Biochemist: The target is a 23S rRNA methyltransferase from Pseudomonadota: MSKGYSCVGLFNPKTPENVGSVMRAAGCYGVNSVYYTGTRYDLAKQFCTDTKNVHRDIPLIGVEDLKAVLPHGCVPVAVELTDDAKPLPDYKHPPRAFYIFGPEDGSLKKEITEFCRETIYVPTQGCMNLAAAVNVILYDRMAKGENFSNHK

The starting binder is a nanobody: EVQLVESGGGVVQPGGSLRLSCAASGFTISSYAMSWVRQAPGKGPEWVSSIGFRGGFTLYADSVKGRFTISRDNSKNTLYLQMNSLRPEDTALYYCAKEHYGTEELDYSSQGTLVTVSS

In silico complex, binder last:
């Protein structure tokens, strides 16, 4: 049930459906807050007919800069396939983690990945949808959590 | 085999500066967060500073903030610690460590380099 402390950052997300699916995942896995940058989601959500976030006690907060909102004691972790990214199956999640995901149609800026302690990726044969990647990371965190939390 | 070799220690007066180096072999540091740890005589190990795999993520113990700067040069497979405004309390054996992938656990594999700040 309890998984420690986690939050999610979405860099310049585009589609309300993806953000909504991320918020649903956040509720299922006990994420403390979700942040996003950019204006595309704000503009696009005007045309969204879904009216309810069933997990409304989880903040969804638009911010200018994901680096500026790193919660105290959290380790920033980028999720993206890069030359130096490490595969998720061998990854041990930090007790307090800020997972940062790039946009549907692009990559995280270099300044964001350099801000992160490490970059991880989900080893698959093809590109994974934003909300799917969020679900896989959060499930993996939950599945590893008790052994991860009991160290020391 | 992972090896970490520290250098740059020595005897310095209070207020002085030193730059420590840690040369890694047996692995590439570019994929790992790295840390400096120190051990004063008769004391247990004390974490000093950590740096993320690309150098943008840095953390410092309160006792060294504003005086020490951690850095890395991934092309030289080397970690650095610039120590300024040194105090007698900084006297210790300093060693670098590779953080275990994705965790805060540290792998020690070295003798360290001795820093003595004479009062």

Where does it sit?

Structural biologist: Against the target's helical Thr113 to Phe115, the strand residues Val75 and Pro76, and loops bearing acidic Asp83, Asp84 and Glu118 and basic Lys86, Lys92 and Arg117. Numbering runs sequentially along each chain, with no antibody scheme. All structures and outcomes here come from computation rather than measurement.

Biochemist: What does His100→Gln + Tyr101→Val do to the nanobody?

Structural biologist: His100 has no consistent partner, and Tyr101 only grazes target Lys86, Tyr91 and Lys92. Predicted binding is reduced, so the starting design stays. The variant cannot be placed reliably, and such faint original contacts don't explain why.

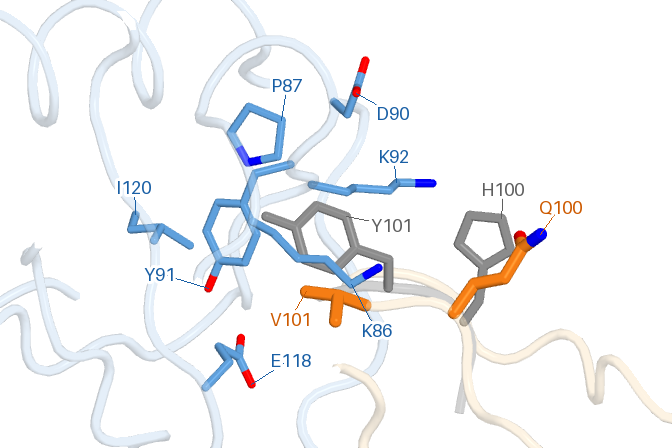
His100→Gln + Tyr101→Val near target Lys86, Tyr91 and Lys92, with old side chains gray, new ones orange and target residues blue. The close-ups each come from a single predicted structure, whose polar contacts are dashed; only those that persist from model to model count as bonds in the text.

Biochemist: And Ser31→Gly + Phe57→Tyr?

Structural biologist: Ser31 brushes target Asp84 and Lys86, while Phe57 rests against Pro76 and Arg117. The modelled interaction gets stronger, and both edits carry forward. The new residues keep the same partners. Elsewhere, binder Arg54 gains packing against target Thr113, and binder Phe53 loses it against Thr119. The binder may settle differently, but neither edit can be credited alone.

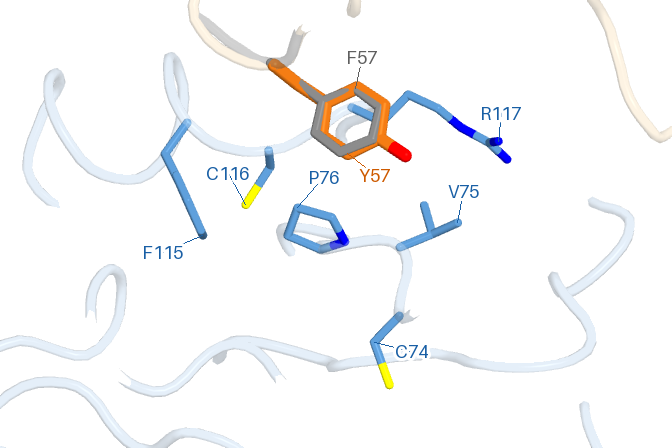
Phe57→Tyr beside target Pro76, Cys116 and Arg117.

Biochemist: From there, what about Ser30→Lys + Gly31→Glu?

Structural biologist: Both old residues lightly touch target Asp84, and Gly31 also skims Lys86. The predicted effect is negative, so the pair is dropped. Lys30 only grazes Asp84 and Glu31 only Lys86, while binder Phe53 stops packing against Asp84. A carboxylate may be unwelcome so near the target's two aspartates.

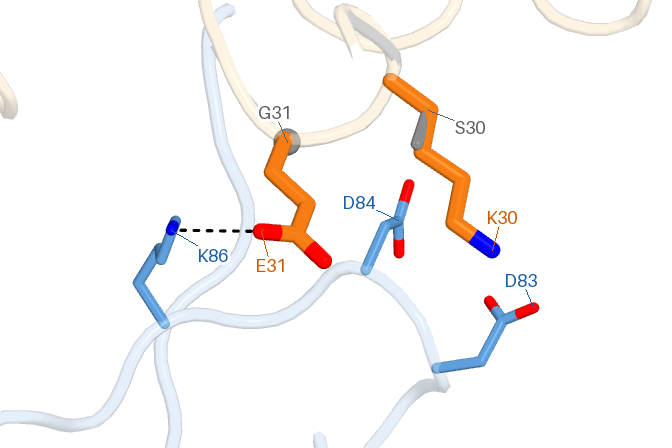
Ser30→Lys + Gly31→Glu with target Asp83, Asp84 and Lys86.

Biochemist: What happens with Phe53→Ser?

Structural biologist: The ring lies against target Asp84, Lys86 and Glu118, and the residue's backbone hydrogen-bonds to that of Arg117. This edit is computed to be favorable and joins the best design so far. Ser53 keeps that bond and adds another to Arg117's backbone, while binder Tyr32 settles against Lys86. A small polar group probably suits this charged patch better than a bulky hydrophobic ring.

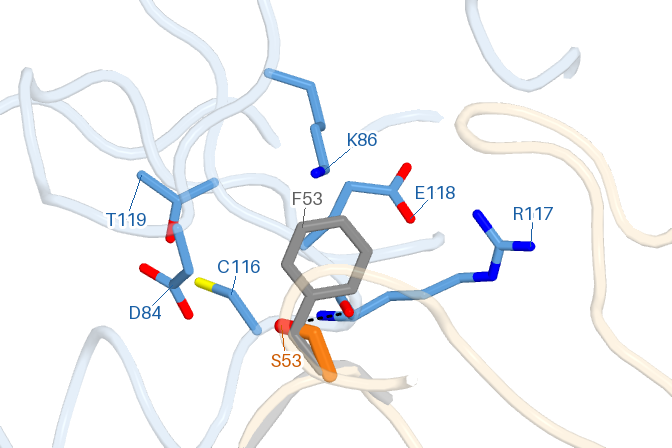
Phe53→Ser among target Asp84, Lys86, Arg117 and Glu118.

Biochemist: How does Arg54→Lys + His100→Asp fare?

Structural biologist: Arg54 forms a salt bridge with target Asp84, hydrogen-bonds to Thr113, and leans on Thr113 and Glu114. His100 just reaches target Asp90 and Arg117. The modelled interaction gets weaker, and neither edit stays. Lys54 retains the bridge and packing but loses the hydrogen bond, while Asp100 pairs with target Lys92. Arginine's broad guanidinium may serve two partners better than lysine's amine, though Asp100 could share the blame.

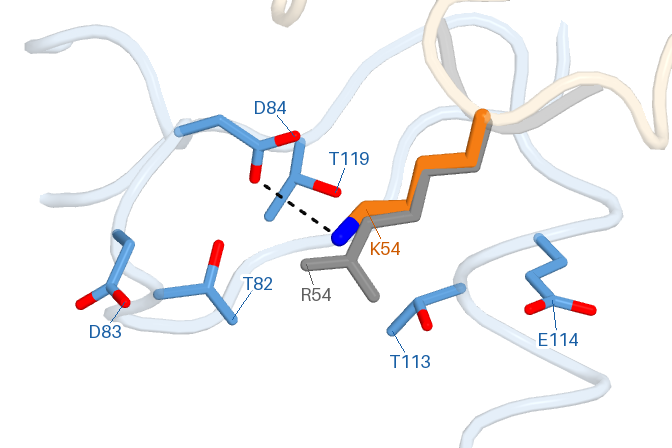
Arg54→Lys near target Asp84, Thr113 and Glu114.

Biochemist: What about Ser30→Lys + Gly31→Ser?

Structural biologist: Both old residues make glancing contact with target Asp84 and Lys86, and Gly31 also with Glu118. Predicted binding is improved, making this the best design so far. Lys30 forms a salt bridge with target Asp83 and lies against Asp84, whose backbone hydrogen-bonds to the restored Ser31. Binder Glu99 switches its salt bridge from target Arg117 to Lys86, while binder Ser53 loses its extra hydrogen bond and Tyr101 its packing against Lys86.

Lysine plausibly complements the acidic loop. It made no such bridge beside Glu31, in a design still carrying Phe53, so context seems to matter.

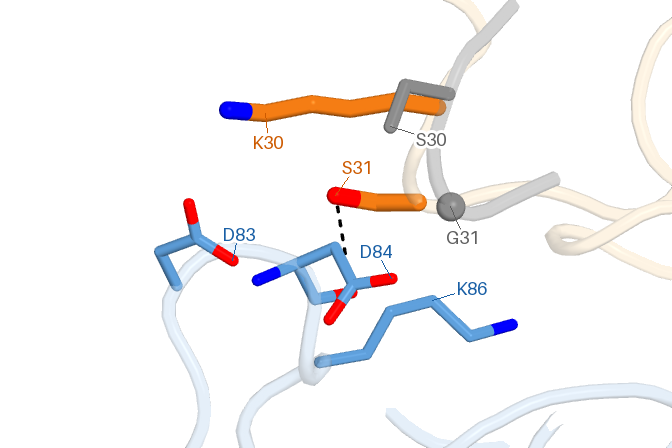
Ser30→Lys + Gly31→Ser with target Asp83, Asp84 and Lys86.

Biochemist: And Gly52→Asp + Tyr101→Trp?

Structural biologist: Gly52 skirts target Cys116 and Arg117, and Tyr101 now rests on Arg117. The predicted effect is strongly negative, so both are discarded. No dependable pose emerges. Crowding around Arg117 is possible, since both side chains grow.

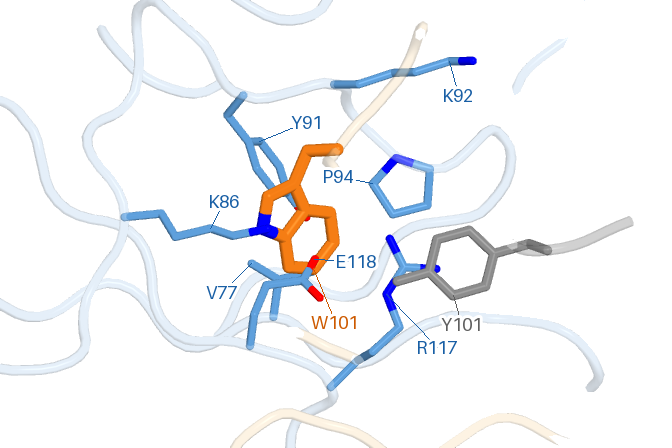
Tyr101→Trp, overlaid on the earlier design's pose, near target Lys86, Tyr91 and Arg117.

Biochemist: What comes of Arg54→Gly + Tyr57→Arg?

Structural biologist: Arg54 engages target Asp84, Thr113 and Glu114. Tyr57 covers target Pro76, Cys116 and Arg117 and shares a backbone hydrogen bond with Glu114. The modelled interaction gets much weaker, and the step is rejected. The binder's placement becomes uncertain. Glycine cannot supply the salt bridge, and the new arginine might repel Arg117, but these effects aren't separated.

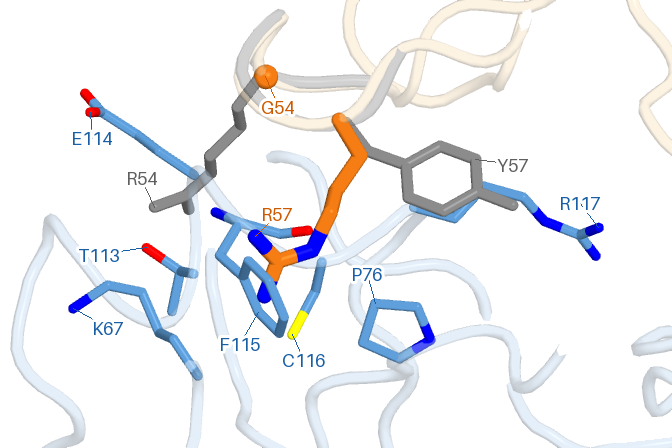
Arg54→Gly + Tyr57→Arg, overlaid on the earlier design's pose, with target Pro76, Thr113, Glu114 and Arg117.

Biochemist: How about Ser53→Tyr + Gly56→Arg?

Structural biologist: Both old residues bond backbone to backbone with the target, Ser53 to Arg117 and Gly56 to Glu114. Predicted binding is greatly reduced, so neither edit is kept. There is no trustworthy structure to inspect, but large side chains may prevent the backbones from approaching closely.

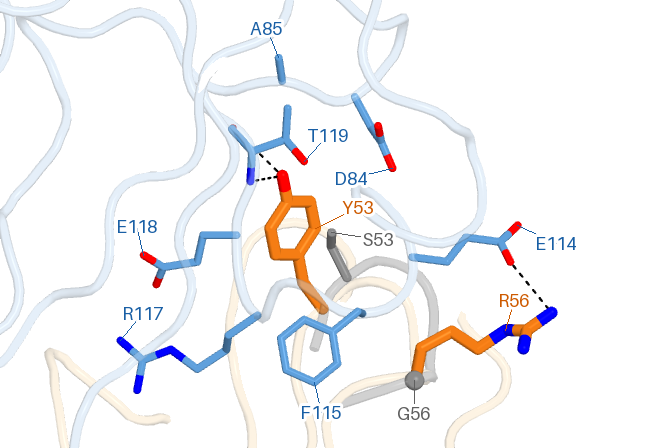
Ser53→Tyr + Gly56→Arg near target Asp84, Glu114 and Arg117.

Biochemist: What does Glu99→Tyr do?

Structural biologist: Glu99 makes the salt bridge to target Lys86. Replacing it is computed to be highly unfavorable, so glutamate stays. Tyr99 finds no lasting partner, the binder shifts, and its Tyr57 loses contact with target Cys116. The negative charge probably helps orient the nanobody against these basic loop residues.

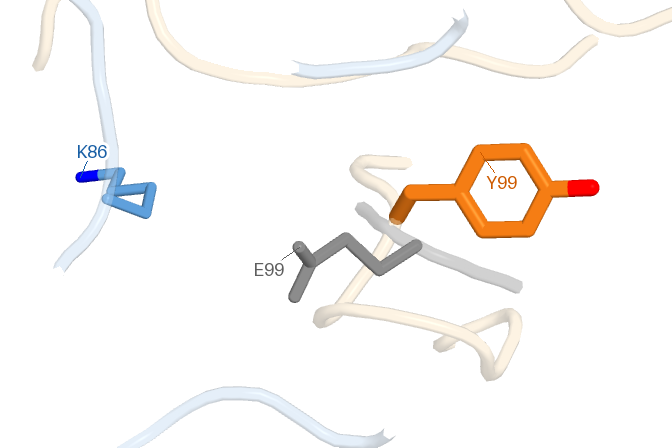
Glu99→Tyr with target Lys86.

Biochemist: And Tyr32→Trp + Gly56→Lys?

Structural biologist: Tyr32 leans on target Lys86, and Gly56 has its backbone bond to Glu114. The modelled interaction gets far weaker, and the pair is set aside. Trp32 still meets Lys86, whereas Lys56 touches Glu114 without the hydrogen bond. That points toward position 56, without clearing the tryptophan.

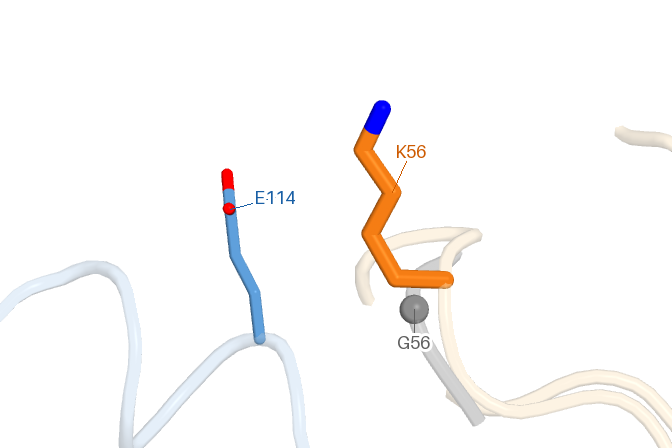
Gly56→Lys beside target Glu114.

Biochemist: What about Ala33→Glu + Arg54→Asn?

Structural biologist: Ala33 sits against target Arg117, while Arg54 links target Asp84 to the helix. The predicted effect is sharply negative, leaving the best design so far in place. No clear pose shows whether Glu33 could pair with Arg117. It may lack room, and asparagine has neither arginine's reach nor its charge.

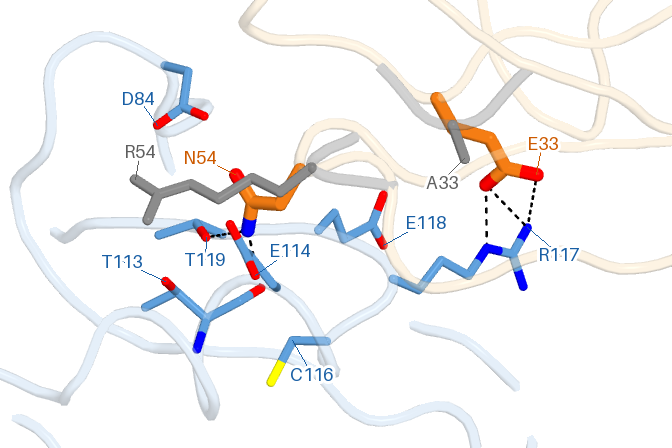
Ala33→Glu + Arg54→Asn among target Asp84, Thr113, Glu114 and Arg117.

Biochemist: How does Gly56→Ser fare?

Structural biologist: Gly56, again, bonds to the backbone of target Glu114. Predicted binding is much reduced, so glycine remains. Ser56 touches Glu114, but both it and binder Tyr57 lack the backbone bonds to that residue, and binder Lys30 loses its bridge to target Asp83. This step isolates position 56: the loop probably needs glycine's tiny size or its unusual backbone angles.

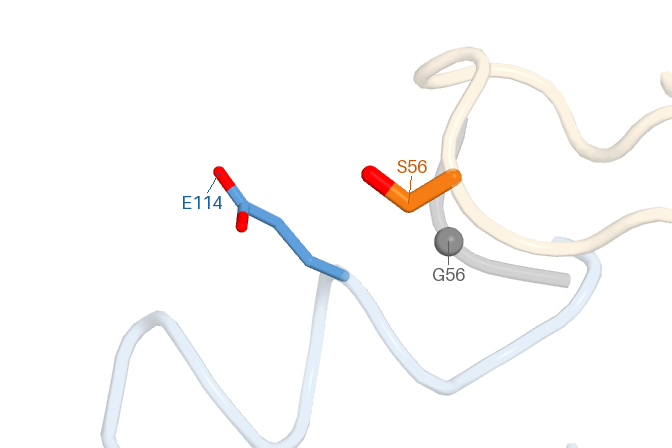
Gly56→Ser beside target Glu114.

Biochemist: And Gly56→Arg + Tyr57→Phe?

Structural biologist: Both old residues bond to target Glu114's backbone, and the tyrosine also contacts Pro76, Cys116 and Arg117. The combination is computed to be very unfavorable and is dropped. It yields no reliable arrangement. Losing glycine is the likelier cause, since Phe57 fits in the starting design.

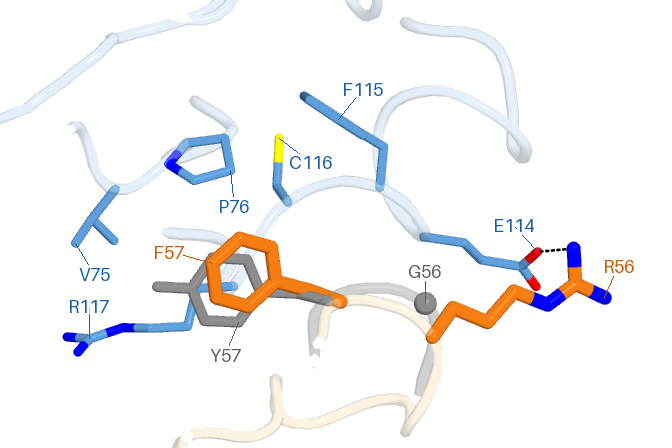
Gly56→Arg + Tyr57→Phe near target Pro76, Glu114 and Arg117.

Biochemist: What happens with Tyr101→Trp + Glu104→Arg?

Structural biologist: Tyr101 lies on target Arg117, and Glu104 brushes Lys92. The modelled interaction gets weaker, so neither is adopted. Trp101 instead meets target Lys86, Asp90 and Tyr91, while Arg104 has no stable partner. Binder Glu99 trades Lys86 for Arg117, Ser53 regains its extra hydrogen bond, and Thr103 reaches target Lys92. The new contacts apparently don't make up for those displaced, though the cause is unclear.

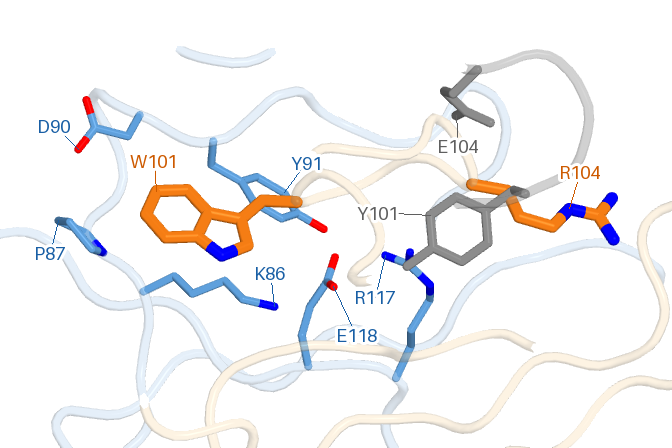
Tyr101→Trp + Glu104→Arg, with the old binder overlaid on the new pose, near target Lys86, Asp90, Tyr91 and Arg117.

Biochemist: Which design is best overall?

Structural biologist: The one with Ser30→Lys + Phe53→Ser + Phe57→Tyr, position 31 having returned to serine. Its predicted binding is greatly improved over the start, and its interface is modelled with confidence: EVQLVESGGGVVQPGGSLRLSCAASGFTIKSYAMSWVRQAPGKGPEWVSSIGSRGGYTLYADSVKGRFTISRDNSKNTLYLQMNSLRPEDTALYYCAKEHYGTEELDYSSQGTLVTVSS

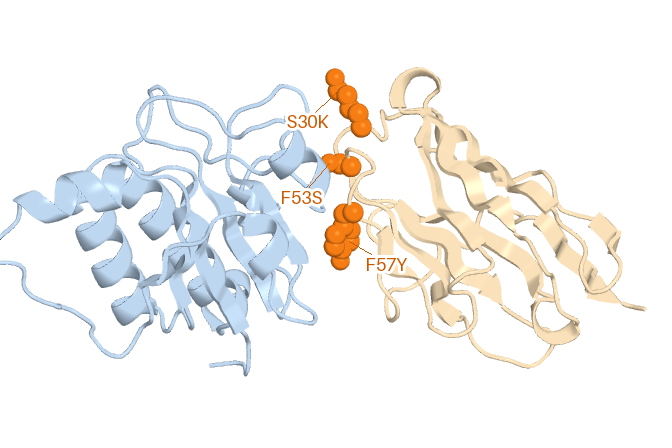
The final complex, with the target pale blue, the binder pale orange and side chains that differ from the start as orange spheres.

Biochemist: So what does this target want from a binder?

Structural biologist: The predictions favor close backbone pairing flanked by matching charges. Binder Gly56 and Tyr57 bond to the backbone of target Glu114, and a small polar Ser53 to that of Arg117. Compact Ala33 and aromatic Tyr57 and Tyr101 on the binder surround Arg117, with Tyr57 also covering target Pro76.

For the target's Asp83 and Asp84, they favor the long, basic Lys30 and Arg54, with a hydrogen bond from Ser31. For target Lys86, they favor acidic Glu99 and the ring of Tyr32.

The clearest things to avoid are a side chain at binder position 56 and trading Glu99's charge for a ring. With less certainty, because the edits come paired, the predictions also disfavor replacing Arg54 or Tyr101, and acidic residues at binder positions 31, 33 and 52.